# Mutating a minibinder against 5-formyltetrahydrofolate cyclo-ligase

The target was 5-formyltetrahydrofolate cyclo-ligase from Alphaproteobacteria.

Target sequence: MTVTDLKAKMRKAASRRRATTDSSVANAACEHLVVAVREATGSTVSAYWPIRTEIDPRPAMHALAGSHELCLPVVQRKDQALKFRRWMPGTALVEGAFGAAIPRDRIELVPSILIVPLLAFDRRGGRLGYGGGHYDRTLEALRSRDNVTAIGFAYDIQECRDVPREPTDQLLDLVVTESGIKRFA

Starting binder sequence: QKKKLTSEQKIVILEMIEDTYDFIRDYWWELMDSGLSSEERKIIKAYIKANKKIIKALQKMLQ

In silico complex, binder last:
């Protein structure tokens, strides 16, 4: 079995675990997410419109809309950091890359708090994504200029012992799940 | 009356859904190639659309 095949199986196993979880716990997780965002420094928050079996942050997005400016990620090109477009309740959405919904309105924001989707995470702040590297490039760019907070949003079952990491991978500052806020060193 | 899927059958269908999402992801990577003709882009978009219909059908089986 090649390294590529092994990585594909690892992502597939993580996807299966996420897909079989009880999604009704997302509301409890969103309550914790709102707390974590309100405790973080900054007023501009990137969230995401859930795809596949991602835990749904939309209840938290609605709760935060009165106190924070929200935005959604937009994939520009394969080798680029994400851009972010303003979102508020009622924003018209269109299909973006990878089937992700993005705001039709092209008003761009720069977040200081990022809610990051993932397949798996570990207790050192490592995360396993879909392999595009867009959040790693984005966090590297943002962190080079300012303090930002990277919040992973996931189900408890997505925790693993060791996420494979490369030296260029950007760590999460904390993860929020249905059981609460998990902070890393 | 509706037949209940076994736990094993549900796992297989979930895996098929994830595999189909992976095909859609790969087609999206192809669309990001700046060298594609308009015709090539139309064909890739058609594959994405067909695979989205496959996902909807598989999701309905899980209901």
């Amino acid at each position: 079995m090649t390294v590529t095949d092994l990585k594909a199986k690892m992502r597939k196993a993580a996807s299966r675990r996420r897909a079989t979880t009880d999604s009704s716990v997302a509301n409890a997780a969103c309550e914790h997410l709102v707390v974590a965002v309100r405790e973080a420094t900054g007023s501009t928050v990137s969230a995401y419109w859930p795809i596949r079996t991602e835990i749904d942050p939309r209840p938290a997005m609605h709760a935060l809309a009165g106190s924070h400016e929200l935005c959604l990620p937009v994939v520009q090109r394969k080798d680029q950091a994400l851009k972010f477009r303003r979102w508020m309740p009622g924003t018209a959405l269109v299909e973006g890359a990878f089937g992700a919904a993005i705001p039709r309105d092209r008003i761009e924001l720069v977040p200081s708090i990022l809610i990051v989707p993932l397949l798996a995470f570990d207790r050192r702040g490592g995360r396993l994504g879909y392999g595009g590297g867009h959040y790693d490039r984005t966090l590297e760019a943002l962190r080079s200029r300012d303090n930002v907070t990277a919040i992973g949003f996931a189900y408890d079952i997505q925790e693993c012992r060791d996420v494979p990491r490369e030296p260029t991978d950007q760590l999460l500052d904390l993860v929020v799940t249905e059981s609460g806020i998990k902070r890393f060193a | 009356q509706k037949k209940k899927l076994t736990s094993e059958q549900k796992i297989v269908i979930l895996e098929m859904i994830e595999d189909t999402y992976d095909f859609i992801r790969d087609y999206w990577w192809e669309l990001m190639d700046s060298g594609l003709s308009s015709e090539e882009r139309k064909i890739i978009k058609a594959y994405i659309k067909a695979n989205k219909k496959i996902i909807k059908a598989l999701q309905k089986m899980l209901q």

All structures and binding effects described here were computed, and none was measured.

Trial 1. E18->W likely disfavored complex formation relative to the starting design. In the binder's first helix, E18 had rested against target S15 and made a salt bridge and a backbone hydrogen bond with target R52. The variant could not be placed reliably, but a bulky, neutral ring plausibly made a poor substitute for an acid facing arginine. The starting sequence remained the working design.

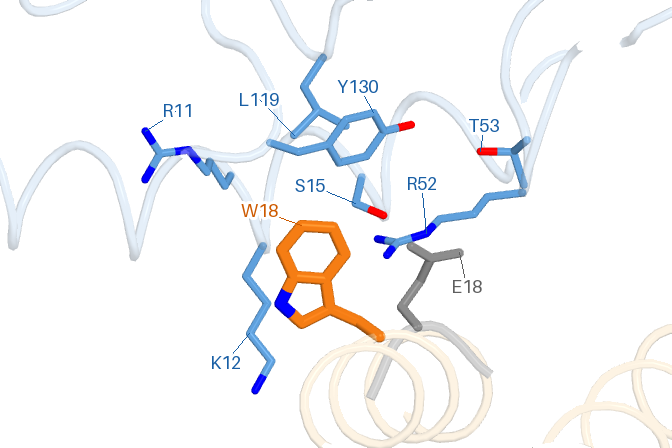
E18->W near target S15 and R52, with the old side chain gray, the new one orange and target residues blue. Dashes in these pictures mark polar contacts in a single prediction; the text follows the consensus of the predictions, so the two can differ.

Trial 2. W29->Y did essentially nothing to predicted binding. Further along the first helix, the tryptophan had lain against target K78, F98, G132 and H134. Tyrosine kept K78 and F98 and hydrogen-bonded to H134, so a polar contact may have offset the smaller ring. The mutation was not kept.

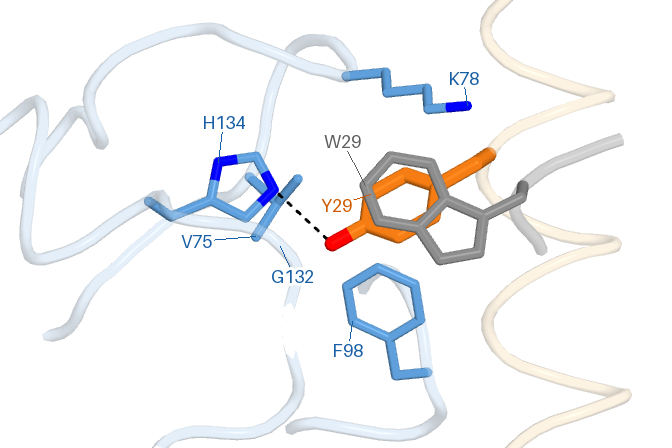
W29->Y with target K78, F98, G132 and H134.

Trial 3. L14->I, Y21->W and W29->Y together gave a binder predicted to bind more strongly than the working design. L14 had only grazed target A19 and T20, whereas I14 leaned on target R16. W21 lay against target R52 as tyrosine had, and Y29 again hydrogen-bonded to target H134. Binder R25 also lost its close approach to the like-charged R52. No single mutation could be credited, and all three were carried forward.

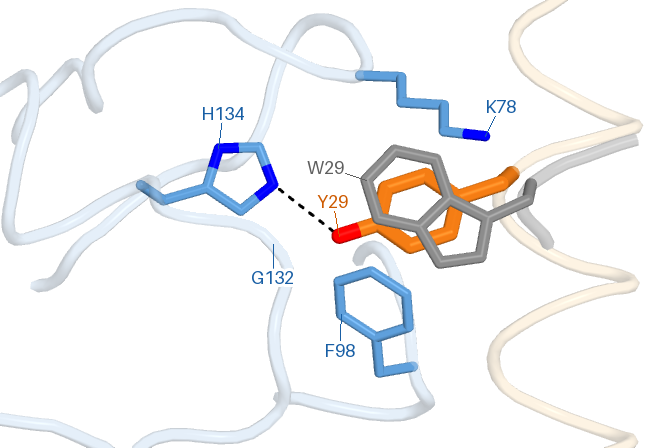
W29->Y beside target K78, F98, G132 and H134.

Trial 4. When I14->M, D19->V and D22->E were introduced, predicted binding declined sharply. Binder I14 had touched target R16, while D19 and D22 had formed salt bridges with target K12 and R52, respectively. Valine could not pair with lysine, but with no dependable model of the complex, the loss could not be assigned to one mutation. None was kept.

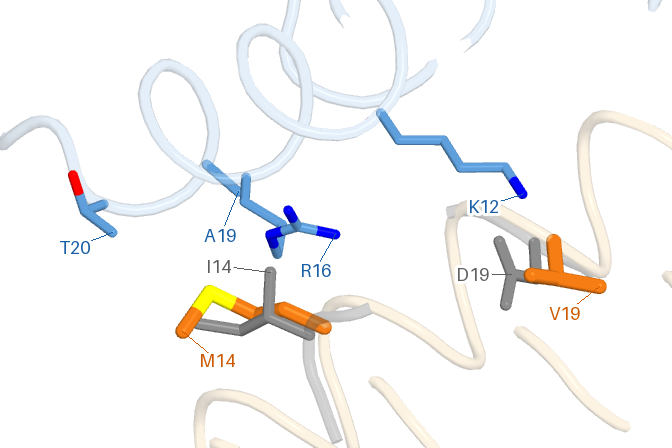
I14->M and D19->V near target K12, R16, A19 and T20.

Trial 5. I11->L likely left complex formation unaffected. Isoleucine had sat against target R16, while leucine only brushed target T20, and binder E18 gained contact with target A19. This looked like an even trade of small contacts, and the working design stayed as it was.

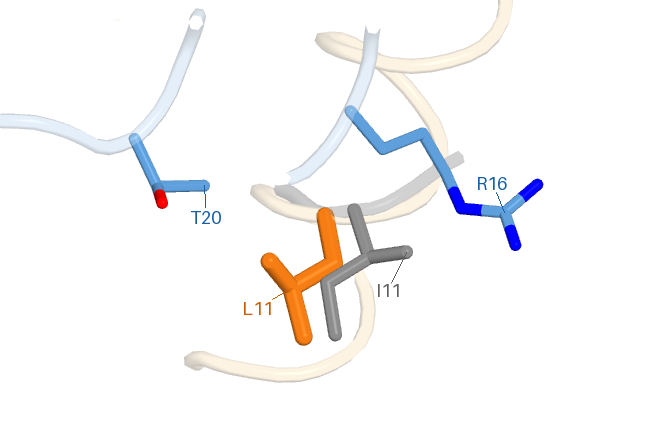
I11->L with target R16 and T20.

Trial 6. The effect of I11->L, R25->Q and W28->D on predicted binding was to improve it. L11 now met target R16. Like the arginine before it, Q25 touched target F98 and hydrogen-bonded to the backbone of target Y130, but without bringing positive charge near R52. W28 had spread across target residues E95 to F98; the smaller D28 kept A97 and F98 and added a hydrogen bond to the F98 backbone. Binder M32 also reached F98. Better charge matching and backbone bonding may have outweighed the lost bulk, and the set was adopted.

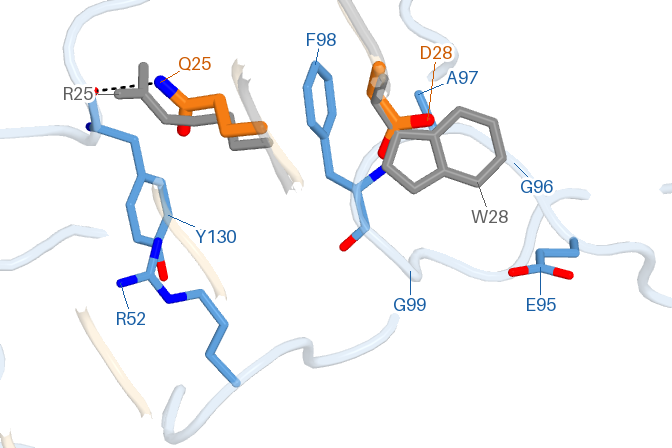
W28->D and R25->Q with target R52, E95, A97, F98 and Y130.

Trial 7. The E18->H variant was predicted to bind more weakly than the working design. Histidine touched target R11, K12 and S15 and hydrogen-bonded to S15, but it gave up glutamate's bonds to target R52. Binder D22 lost its salt bridge to R52 as well. The new contacts apparently could not replace that charge pairing, so E18 stayed.

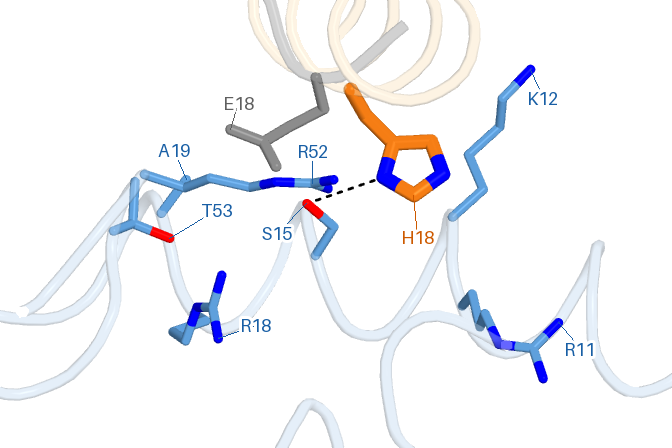
E18->H among target R11, K12, S15 and R52.

Trial 8. With E15->R in the working design, predicted binding declined. The glutamate had made only glancing contact with target K12 and R16, and arginine put a positive charge right beside R16. Binder D19 gained a salt bridge to R16, but farther along, D28 lost target A97 and Y29 lost its packing against target H134. Repulsion may have shifted the helix, and the mutation was dropped.

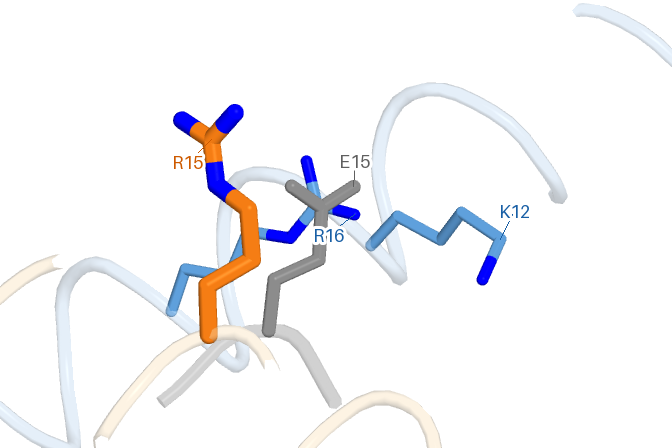
E15->R with target K12 and R16.

Trial 9. Q25->N likely disfavored complex formation, and by a large margin. Asparagine still touched target F98 but missed the hydrogen bond to the target Y130 backbone. Binder E18 also lost its backbone hydrogen bond with target R52, and D28 lost target A97. Since both arginine and glutamine had reached Y130, the shorter side chain probably lacked the necessary length. Q25 was retained.

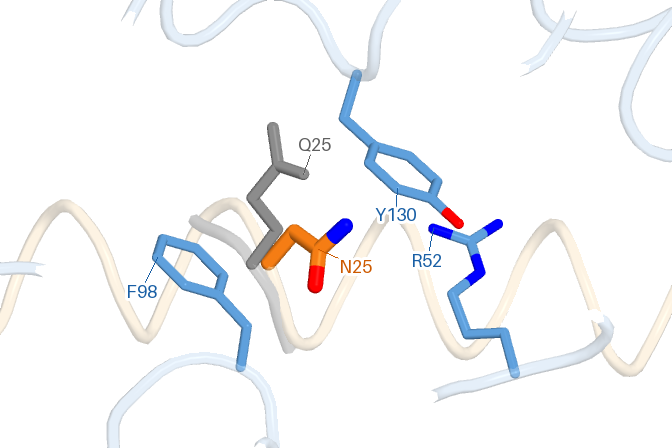
Q25->N with target R52, F98 and Y130.

Trial 10. What E18->Q, D28->N and Y29->K did to predicted binding was reduce it greatly. They removed the acid paired with target R52, the acid bonded to the target F98 backbone, and the ring lying against target K78, F98 and H134. The variant's position on the target was uncertain. Losing two negative charges and adding a positive one plausibly suited this basic surface badly, and the set was discarded.

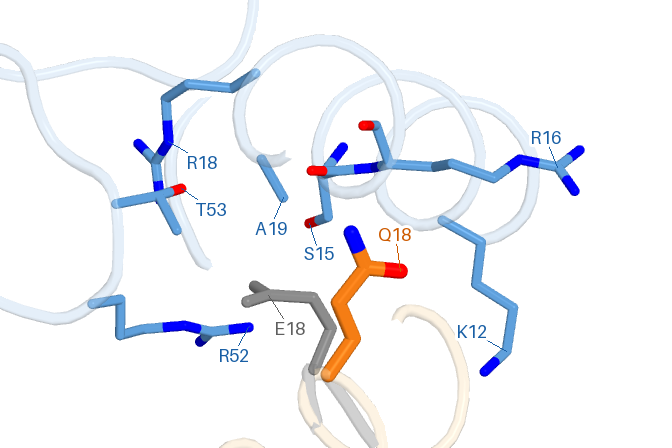
E18->Q laid onto the earlier design's pose, near target S15, R16 and R52.

Trial 11. A binder carrying E15->Q, D28->E and M32->F was expected to bind more weakly than the working design. Q15 hydrogen-bonded to target R16, which glutamate had hardly reached. E28 kept the bond to the target F98 backbone but lost A97. F32 retained methionine's contacts with target V75, R77 and F98 and added K78. These contacts did not clearly explain the decline, and the mutations were not kept.

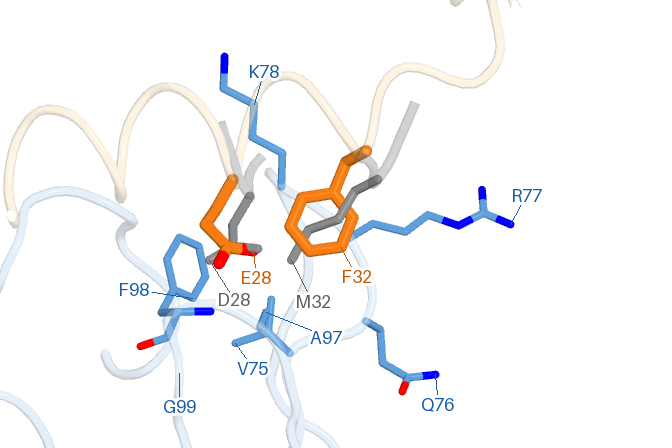
M32->F and D28->E with target V75, R77, K78, A97 and F98.

Trial 12. When L11->M, D22->E and K52->H were introduced, modelled binding declined. M11 added target T20 to the contact with R16, and E22 preserved the salt bridge to target R52, although binder E18 lost its backbone hydrogen bond there. In the binder's second helix, K52 had paired with target E95, while histidine found no lasting partner. That missing salt bridge was a plausible cause, though it was not tested alone. The working design was unchanged.

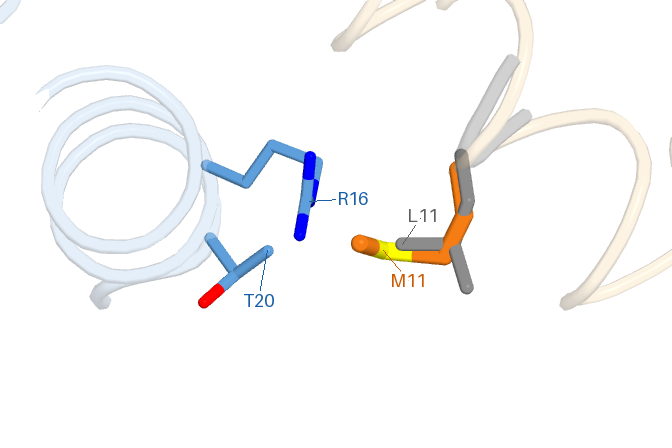
L11->M with target R16 and T20.

Trial 13. E15->D likely favored complex formation. Where glutamate had only skimmed target K12 and R16 in the working design, aspartate formed a salt bridge with R16. The charge was the same, so the gain probably came from a shorter, less flexible side chain holding it in a better place. D15 was carried forward.

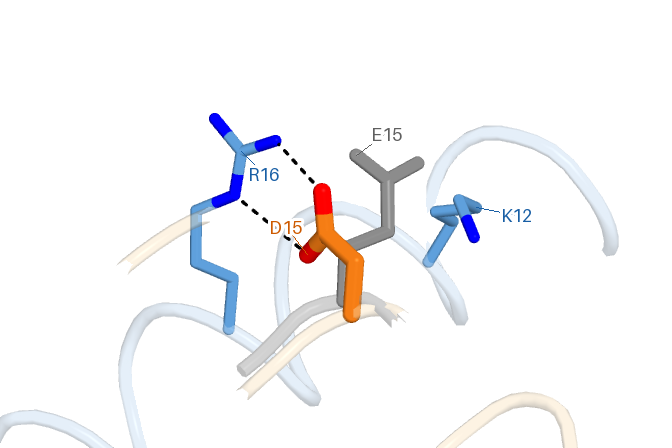
E15->D with target K12 and R16.

Trial 14. The combined effect of L11->N, D15->R and Y29->F was a large reduction in predicted binding. N11 let go of target R16, and R15 replaced the salt bridge to R16 with a meeting of like charges. Lacking the hydroxyl, F29 could not hydrogen-bond to target H134, and it touched only F98 and G132. Binder E18 gained contacts along target S15, R16 and A19, but D19 lost target K12 and Q25 lost F98. Each mutation had a plausible cost, and none was kept.

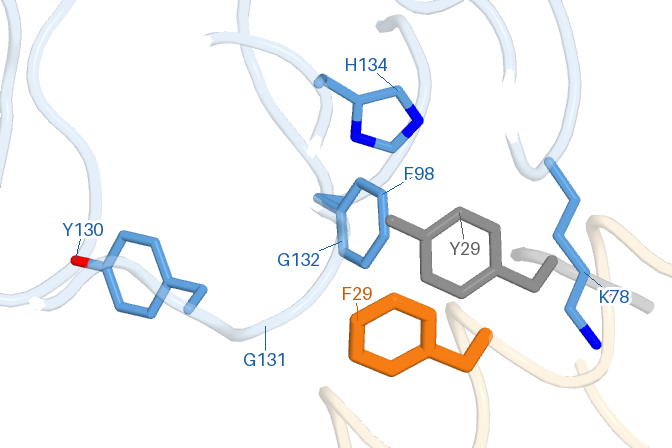
Y29->F with target K78, F98, G132 and H134.

Trial 15. The variant with E18->K, M32->E and K52->R was predicted to bind far more weakly than the working design. It reversed the charge facing target R52, put an acid where methionine had nestled against target V75, R77 and F98, and changed the basic partner of target E95. No trustworthy arrangement of the complex emerged. The decline fit the earlier replacements of binder E18 without isolating that position, and the set was dropped.

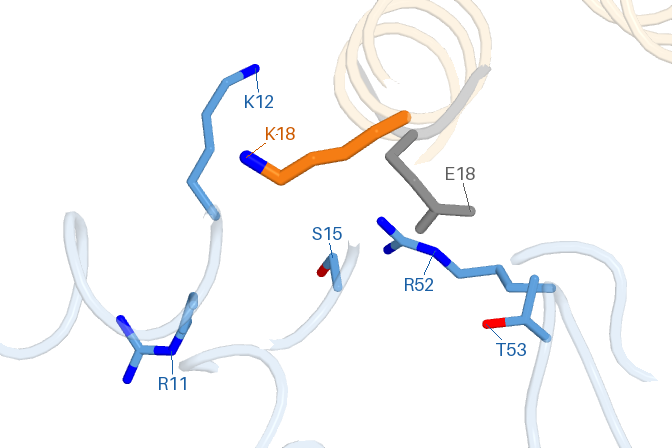
E18->K laid onto the earlier design's pose, near target K12, S15 and R52.

Trial 16. When S38->K was introduced, predicted binding held steady. Neither serine nor lysine at this position in the binder's second helix made sustained contact with the target, which probably explained the indifference. S38 stayed.

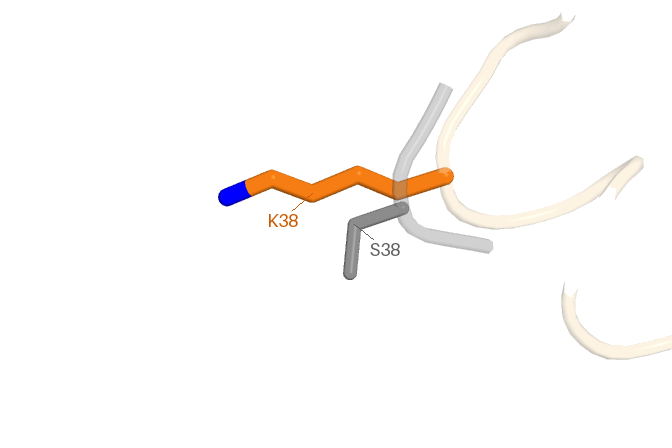
S38->K, with no target residue close enough to be drawn.

Trial 17. V12->D likely favored complex formation, although neither residue at this first-helix position consistently touched the target. Nearby, binder I14 gained contact with target R16 and A19, and binder D15 took over the salt bridge to target K12 from D19. Binder E18 lost its backbone hydrogen bond with target R52. The effect seemed indirect, perhaps a slight reseating of the helix or a general attraction to the basic surface. D12 was kept.

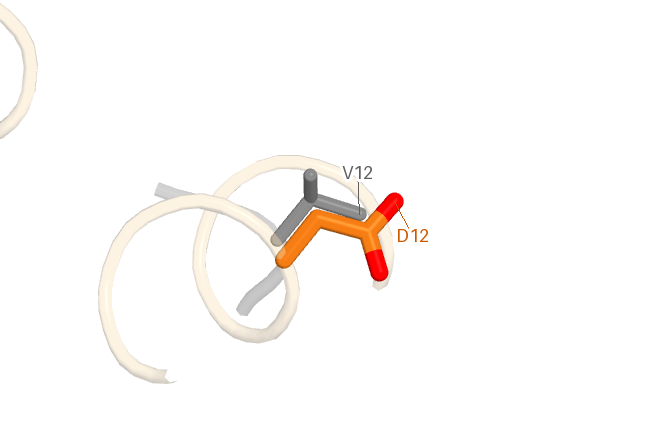
V12->D, with no target residue near enough to be drawn.

The best design overall carried I11->L, V12->D, L14->I, E15->D, Y21->W, R25->Q, W28->D and W29->Y. It was predicted to bind far better than the starting design, and its interface was modelled with confidence.

Final binder sequence: QKKKLTSEQKLDIIDMIEDTWDFIQDYDYELMDSGLSSEERKIIKAYIKANKKIIKALQKMLQ

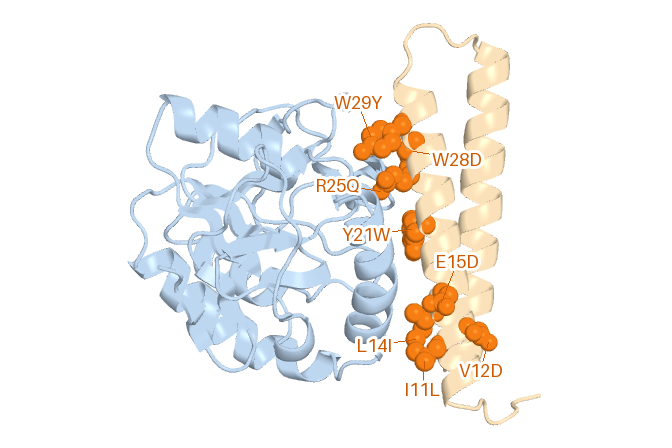
The whole final complex, with the target pale blue, the binder pale orange and side chains that differ from the start as orange spheres.

The predictions favored a first helix that offered acids to the target's basic residues: D15 to target K12 and R16, and E18 and D22 to target R52. Binder L11 and I14 supplied nonpolar contact with target R16, and W21 lay against target R52, F98 and G99.

Around target F98, they favored glutamine at binder position 25, although its bond to target Y130 was absent from the final model, along with D28 for the F98 backbone, Y29 for target H134 and M32 for target V75 and R77. Tryptophan served about as well at 29 when compared alone. Binder K52 supplied a positive partner for target E95. Several of these residues were changed only in groups, so their individual worth remained uncertain.

The predictions argued most clearly against replacing binder E18 with a non-acidic residue, placing arginine at 15, or shortening Q25 to asparagine. Across the trials, matching charge and side-chain reach appeared to matter more than adding bulk.